Scientist: This site on TsaB, the dimerization subunit of the tRNA threonylcarbamoyltransferase complex from Pseudomonadota, mixes nonpolar helical surface with charged side chains. How does a binder cover the one while accommodating the other? We begin with an 87-residue minibinder.

Target: MLGFDTSGGWVAAAVVLDGRVRAQRQVAMPRGQGEALLPLLTEVLGDAGRDWADLTAIGVGTGPGNFTGIRISVATARGLALGLGIPAIGVDSFDAMALDGPMAPVVVPALRGQVWVRAPGMAPFLTDAPPTQAIGAGHIDPAHPLAVAIARIASVRRHRPQPRPAPTYLRDADAAPPSEAPPALLD

Starting binder: MKKVAVSGNRVLVLVRDADTGEILAAYIFEFDSEADAKEFVRKQEAAQAAGLDTSTSYGVPIKKAMEVDIDDDDPSYKVVDPEDALR

Here is the predicted structure of the unmutated complex.
Amino acid sequence: MLGFDTSGGWVAAAVVLDGRVRAQRQVAMPRGQGEALLPLLTEVLGDAGRDWADLTAIGVGTGPGNFTGIRISVATARGLALGLGIPAIGVDSFDAMALDGPMAPVVVPALRGQVWVRAPGMAPFLTDAPPTQAIGAGHIDPAHPLAVAIARIASVRRHRPQPRPAPTYLRDADAAPPSEAPPALLD
Amino acid sequence: MKKVAVSGNRVLVLVRDADTGEILAAYIFEFDSEADAKEFVRKQEAAQAAGLDTSTSYGVPIKKAMEVDIDDDDPSYKVVDPEDALR
């Protein structure tokens, strides 16, 4: 399983085979994810001893996160799925950060000093008062690197019918051209 | 502005706004052969590196262009004119 994400200031990719991480990379970059993503995926596949033709499915991060970054990942995953004739499986940032972690809220940075929060079993919400016992935002670290978590979750989900990956937009946001990531609707 | 990956006779093309980084479109271009697909990628990369126009195929015929839907519209893609897709 190839998993990847560009929802933040990075490009993250991983190949997980038979429950083991065969290769992974995360490269910090404030911009240029659109140019860097496909070369990085090719390198990570090569590091795992694989190429594009060996893939049977793709896992991709769907956010929430940086609006432009999420769309880069989702567009790439949908394009690869169409071009290779394989399924793409979306995994949101909350599920990826929560994998194998404690039962706690997950926090994802938002604009203007706010955060998106998802408590276990609850819908995500926006707040400027972040919880202090939460996964993310400098509190509890996620159990896995982001792309590894995405690949592991997608490896399980692929055994059931899945919708095509779609960006996670929390709340209304409209700016054309937008200067900030829009909130997406829950679910 | 364009990103490509080769898989057999198909190439993924991502179109981004150079100023904002926003994804404007995503396409799968299908060629008659893997050799044609590889030649298209090589020419596009060379043109981009040289600061030349990438809105043309530089003589490599494109058999079919499919625009990928990013926003869950049905169908998941549509067939489009390759010249309109190239920009």
């Amino acid at each position: 399983m190839l998993g990847f994400d560009t929802s933040g200031g990075w490009v993250a990719a991983a190949v997980v085979l038979d429950g083991r991480v065969r290769a992974q990379r995360q490269v910090a970059m404030p911009r240029g994810q659109g140019e860097a993503l496909l070369p990085l995926l090719t390198e990570v596949l090569g590091d795992a001893g694989r190429d594009w033709a060996d893939l049977t499915a793709i896992g991709v991060g769907t956010g929430p996160g940086n609006f432009t970054g999420i769309r880069i990942s989702v567009a790439t995953a949908r394009g690869l799925a169409l071009g290779l004739g394989i399924p793409a499986i979306g995994v949101d940032s909350f599920d990826a950060m929560a994998l194998d972690g404690p039962m706690a809220p997950v926090v994802v940075p938002a604009l203007r000093g706010q955060v998106w929060v998802r408590a276990p079993g609850m819908a995500p919400f926006l707040t400027d008062a972040p919880p202090t016992q939460a996964i993310g935002a400098g509190h509890i670290d996620p159990a896995h690197p982001l792309a590894v978590a995405i690949a592991r979750i997608a490896s399980v989900r692929r055994h059931r019918p899945q919708p095509r990956p779609a960006p996670t937009y929390l709340r209304d946001a409209d700016a054309a051209p937008p200067s900030e990531a829009p909130p997406a609707l829950l679910d | 502005m364009k990103k490509v990956a080769v898989s057999g006779n198909r190439v993924l093309v991502l179109v981004r706004d150079a100023d904002t980084g926003e994804i404007l479109a995503a396409y799968i271009f299908e060629f008659d052969s893997e050799a044609d697909a590889k030649e298209f990628v090589r020419k596009q990369e060379a043109a981009q590196a040289a600061g030349l126009d990438t809105s043309t195929s530089y003589g490599v015929p494109i058999k079919k262009a499919m625009e990928v839907d990013i926003d869950d519209d049905d169908p998941s893609y549509k067939v489009v004119d390759p010249e309109d897709a190239l920009r």

Colleague: The structures here are computed, and every verdict on binding is a prediction from a modelled interface rather than a measurement. Each mutant is built on and compared with the baseline, the best design so far.

Scientist: Binder D71, in a loop, forms a salt bridge with target R71. Is D71Y a tighter or a looser binder?

Colleague: Looser, by prediction, so D71 stays. The mutant has no reliable modelled pose, but losing the charge pair is a plausible cause.

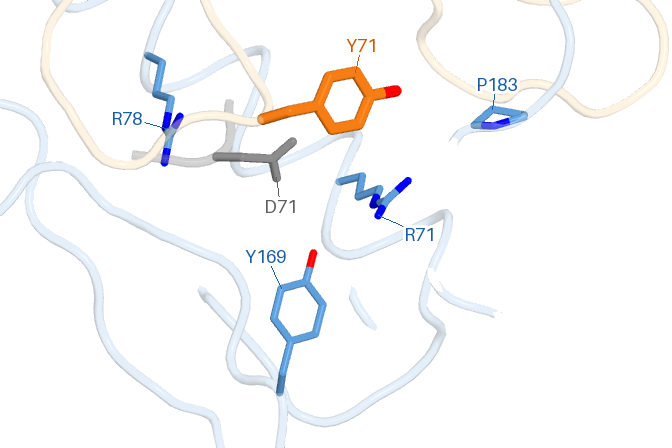
D71Y near target R71, R78 and Y169, with the old side chain gray, the new one orange and target residues blue. Only one of the repeated predictions is pictured each time, with dashes for its possible hydrogen bonds; the discussion ignores those that don't recur across predictions.

Scientist: R10, on binder strand 2, hydrogen-bonds to the backbone of target L82 and rests against G83. Would binding suffer with R10T?

Colleague: Yes, it is predicted to suffer. The new contacts are uncertain, though threonine is probably too short to reach that backbone.

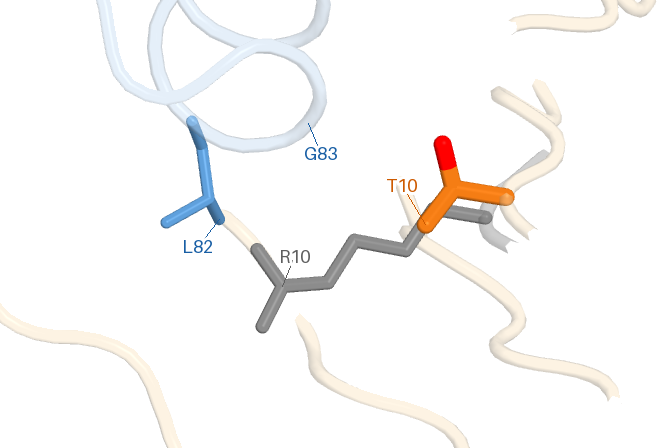
R10T beside target L82 and G83.

Scientist: V4, on binder strand 1, only grazes target L38. How does V4Y compare with the baseline?

Colleague: It is expected to bind far more weakly. No dependable pose emerges, and so marginal a contact doesn't explain the loss. The ring might disturb the binder's own fold.

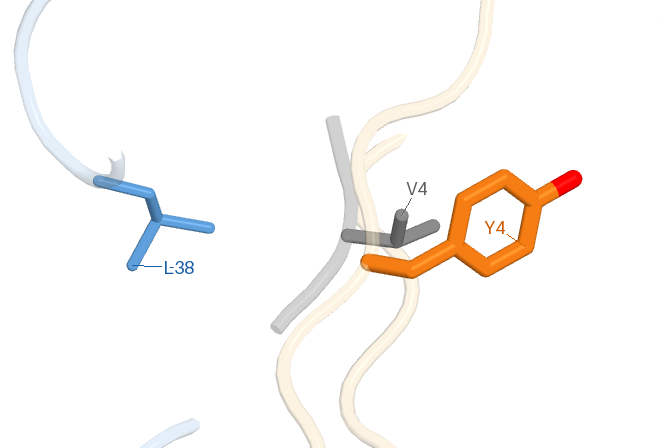
V4Y beside target L38.

Scientist: I28, on binder strand 3, lies against target L82 and G83. Is I28Y tighter or looser?

Colleague: Much looser in the prediction. Its placement is unresolved, but tyrosine may be too bulky this close to the helix.

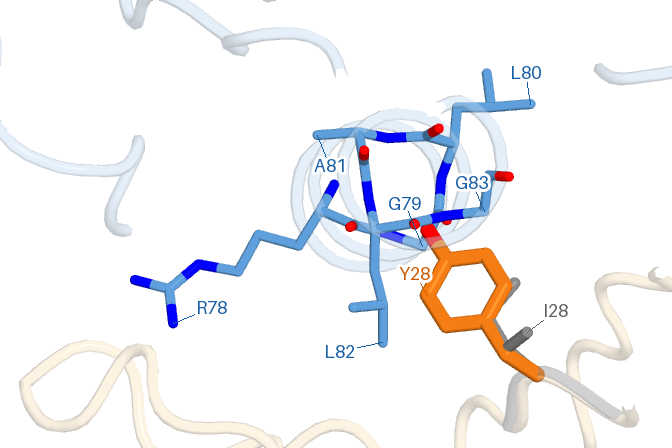
I28Y laid onto the earlier design's pose, beside target R78 through G83.

Scientist: S7, on binder strand 1, touches target L84. Would S7L hurt binding?

Colleague: No, predicted binding improves greatly, and this becomes the baseline. Leucine meets target W52, L80, G83 and L84, while binder I23 gains contact with target A75. It probably buries a hydrophobic patch that small, polar serine leaves poorly covered.

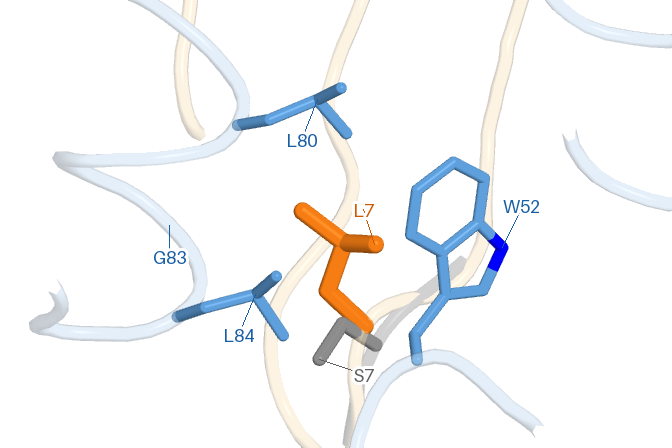
S7L with target W52, L80, G83 and L84.

Scientist: Back to binder I28, against target L82 and G83. How does I28V bind?

Colleague: About as the baseline does, by prediction, so I28 stays. Valine keeps both contacts, suggesting that isoleucine's extra carbon adds little.

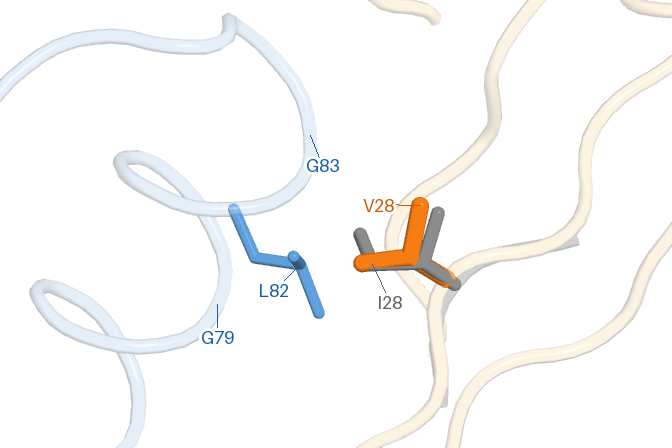
I28V with target G79, L82 and G83.

Scientist: Binder loop residue D74 just brushes target R164. Is D74G tighter or looser?

Colleague: Tighter in the model, and it joins S7L in the baseline. The glycine backbone hydrogen-bonds to target R164, and binder D72 gains a salt bridge to the same arginine. Glycine's flexibility may let the loop settle closer.

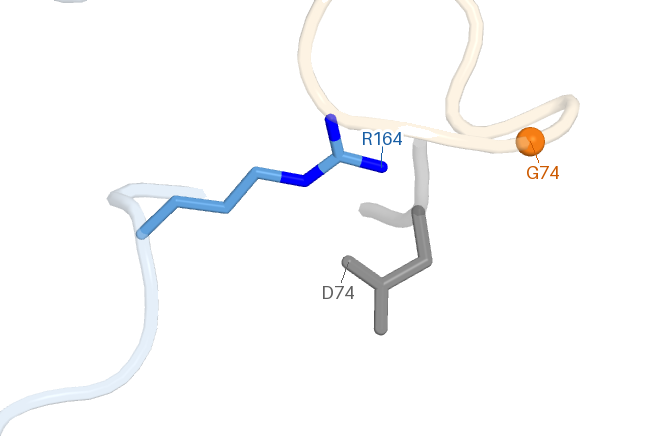
D74G beside target R164.

Scientist: R16, on binder strand 2, touches target G34 and E35, forming a salt bridge with the latter. Would binding suffer with R16K?

Colleague: No, it is predicted to hold steady, and the baseline stands. Lysine retains the contact and salt bridge with target E35 but loses G34, apparently at little cost.

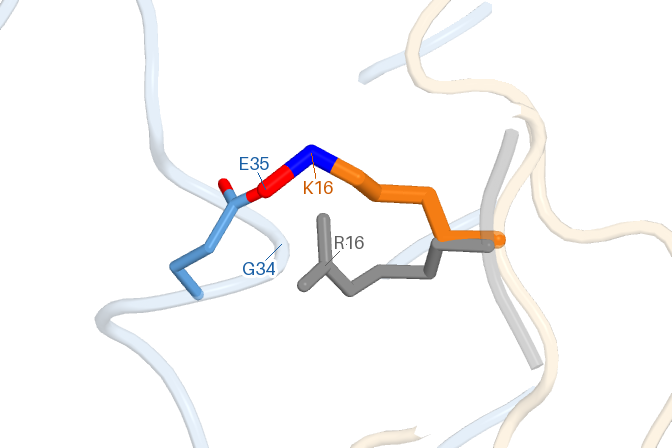
R16K with target G34 and E35.

Scientist: What about R16L, replacing that same arginine at target G34 and E35?

Colleague: It is predicted to bind far more tightly and is carried forward. Leucine touches both residues without the salt bridge. Binder E22 now meets target T68, and binder I23 gains packing and a backbone hydrogen bond with target R71, while binder I70 loses its backbone bond there. A compact nonpolar side chain may seat the binder better than a long, charged one, and exposed salt bridges often contribute little because water competes for both partners.

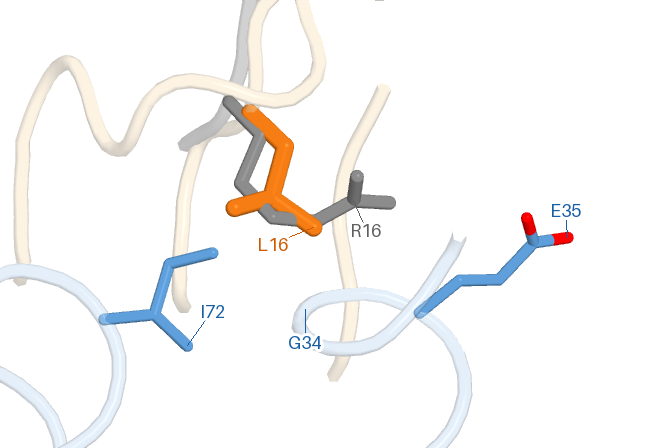
R16L with target G34, E35 and I72.

Scientist: Binder loop residue S76 now hardly reaches target R164. Is S76E tighter or looser?

Colleague: Neither; computed affinity roughly matches the baseline, so S76 remains. Glutamate rests against target R164 without forming a salt bridge, which may be why the added charge brings no benefit.

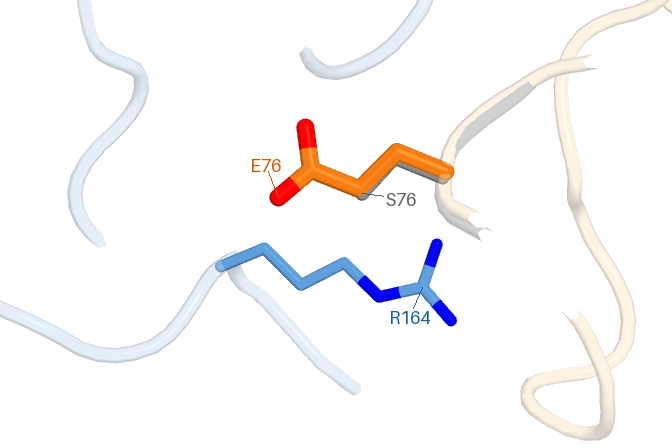
S76E beside target R164.

Scientist: Binder loop residue D69 makes a backbone hydrogen bond to target R78, plus packing and a salt bridge with target R164. Would D69N harm binding?

Colleague: No, predicted binding holds steady, and D69 stays. Asparagine keeps the backbone bond but loses target R164, while binder D72 trades its salt bridge with target R78 for a backbone hydrogen bond. The charge at 69 seems dispensable, perhaps because the loop has other acids.

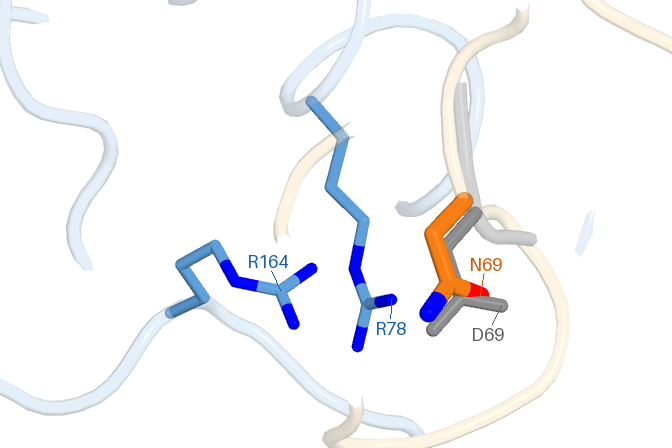
D69N with target R78 and R164.

Scientist: Binder I28 still touches target L82 and G83. How does I28V fare on the present baseline?

Colleague: Modelled binding is again about equal, so isoleucine is retained. Valine touches target G79 as well as L82 and G83. Either branched aliphatic residue seems to fit.

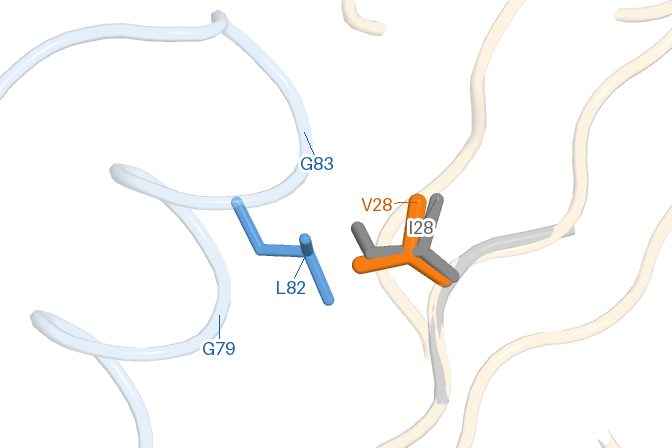
I28V beside target G79, L82 and G83.

Scientist: And I28H, at that same contact with target L82 and G83: tighter or looser?

Colleague: Far looser, by prediction. Histidine touches target G79, L82 and G83 and hydrogen-bonds to both glycine backbones. However, binder L12 loses target L38, and binder M66 loses target L82. As with tyrosine, a ring may crowd the helix, costing more in packing than the hydrogen bonds repay.

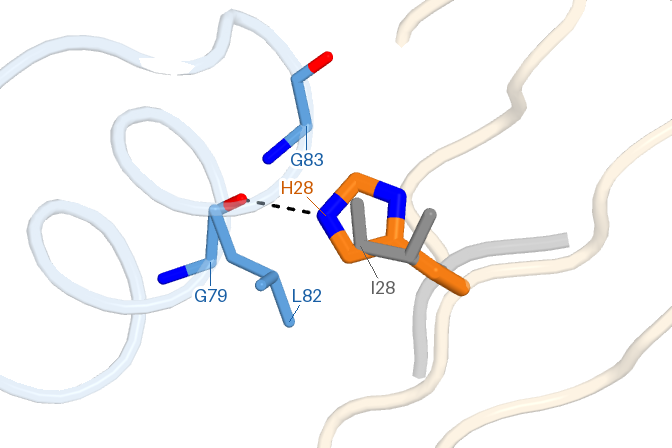
I28H with target G79, L82 and G83.

Scientist: A5, on binder strand 1, sits against target L38. Would binding suffer with A5Y?

Colleague: Yes, it is expected to weaken. Tyrosine reaches target L38 and P39, but binder K3, L7 and L14 lose target P39, G83 and L38, respectively. The larger residue probably displaces its neighbours.

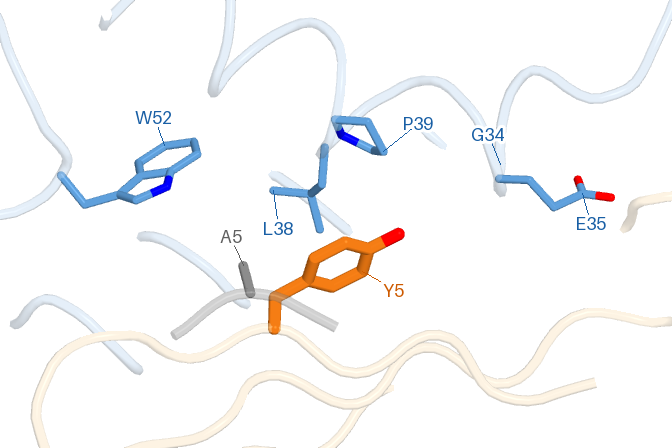
A5Y with target L38, P39 and surrounding residues.

Scientist: Binder loop residue E22 contacts target T68. How does E22D compare?

Colleague: It is predicted to bind much like the baseline, which keeps E22. Aspartate holds target T68 and adds a salt bridge to target R71, whose benefit may be offset by the cost of shedding water.

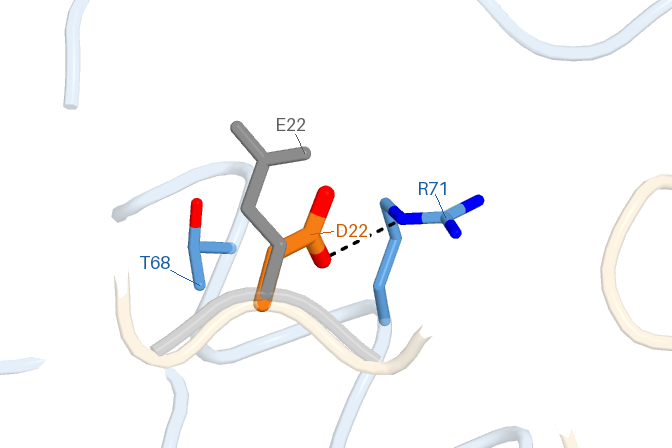
E22D with target T68 and R71.

Scientist: Binder L7 nestles among target W52, L80, G83 and L84. Is L7M tighter or looser?

Colleague: Neither; predicted affinity is about level, so leucine stays. Methionine keeps those contacts, and binder A5 gains target W52. A flexible nonpolar chain appears to fill the patch equally well.

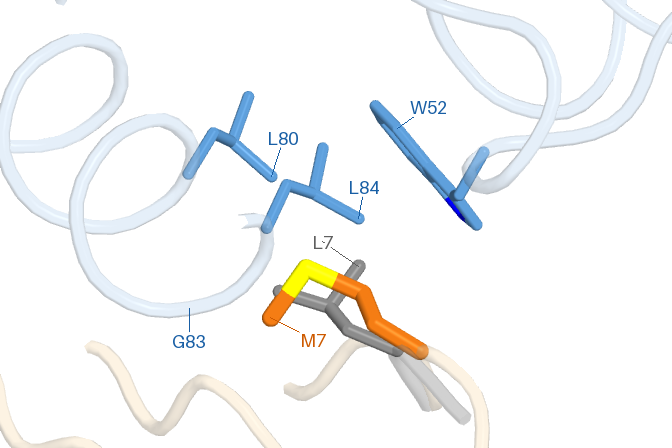
L7M with target W52, L80, G83 and L84.

Scientist: Would L7H, replacing the leucine on that same patch, hurt binding?

Colleague: Yes, severely in the prediction. Histidine touches target W52, A53 and L84 but loses L80 and G83, and binder K3 loses target P39. A polar, rigid ring probably suits this greasy surface poorly.

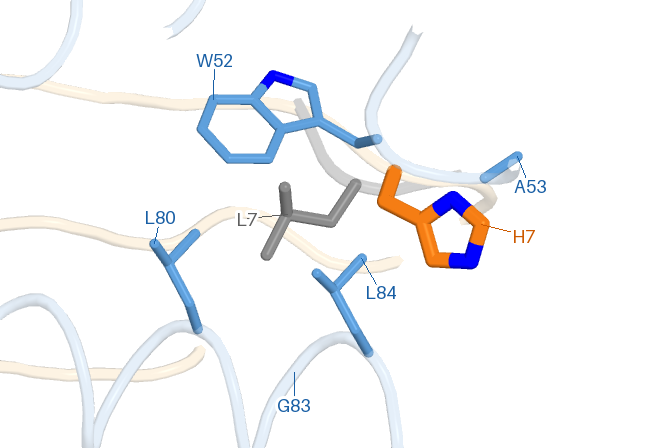
L7H with target W52, A53, L80, G83 and L84.

Scientist: And how does L7Y bind, with tyrosine taking leucine's place on the patch?

Colleague: Far more weakly, the model predicts. Tyrosine keeps target W52, G83 and L84 but misses L80. Binder I28 gains target G79, while binder R10 loses its hydrogen bond to target L82. Serine, histidine and tyrosine all miss target L80, so reaching it with an aliphatic chain may be what matters.

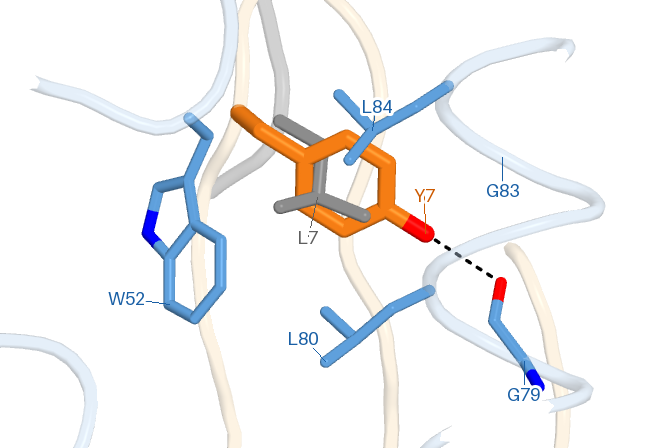
L7Y with target W52, G79, L80, G83 and L84.

Scientist: Which design ranks best overall?

Colleague: S7L/R16L/D74G, which has a confidently modelled interface and is predicted to bind far more tightly than the start.

Its sequence: MKKVAVLGNRVLVLVLDADTGEILAAYIFEFDSEADAKEFVRKQEAAQAAGLDTSTSYGVPIKKAMEVDIDDDGPSYKVVDPEDALR

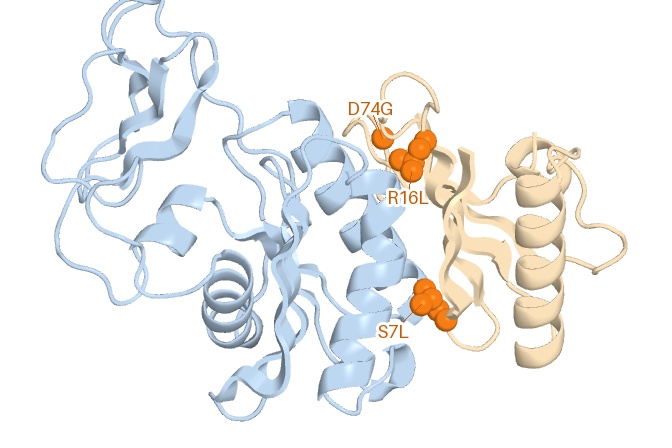
The whole final complex, with the target pale blue, the binder pale orange and the S7L/R16L/D74G substitutions as orange spheres.

Scientist: So what does this target want from a binder?

Colleague: The predictions favor aliphatic side chains fitted closely to its helices. That means leucine or methionine at binder position 7, against target W52, L80 and L84, and isoleucine or valine at binder 28, against target L82 and G83. At binder 16 they favor leucine over arginine or lysine, even beside target E35. Binder L12, L14 and I23 extend the nonpolar face, though no mutant tests them.

Among polar contacts, they favor keeping binder R10 on the target backbone and binder D71 paired with target R71, with glycine at binder 74 in the acidic loop facing target R78 and R164. Adding a charge at binder 76, removing one at 69 or gaining a salt bridge at 22 makes little predicted difference. What they disfavor is tyrosine at binder 4, 5 or 71, and tyrosine or histidine at 7 or 28, where a ring's new contacts can come at the expense of the surrounding fit.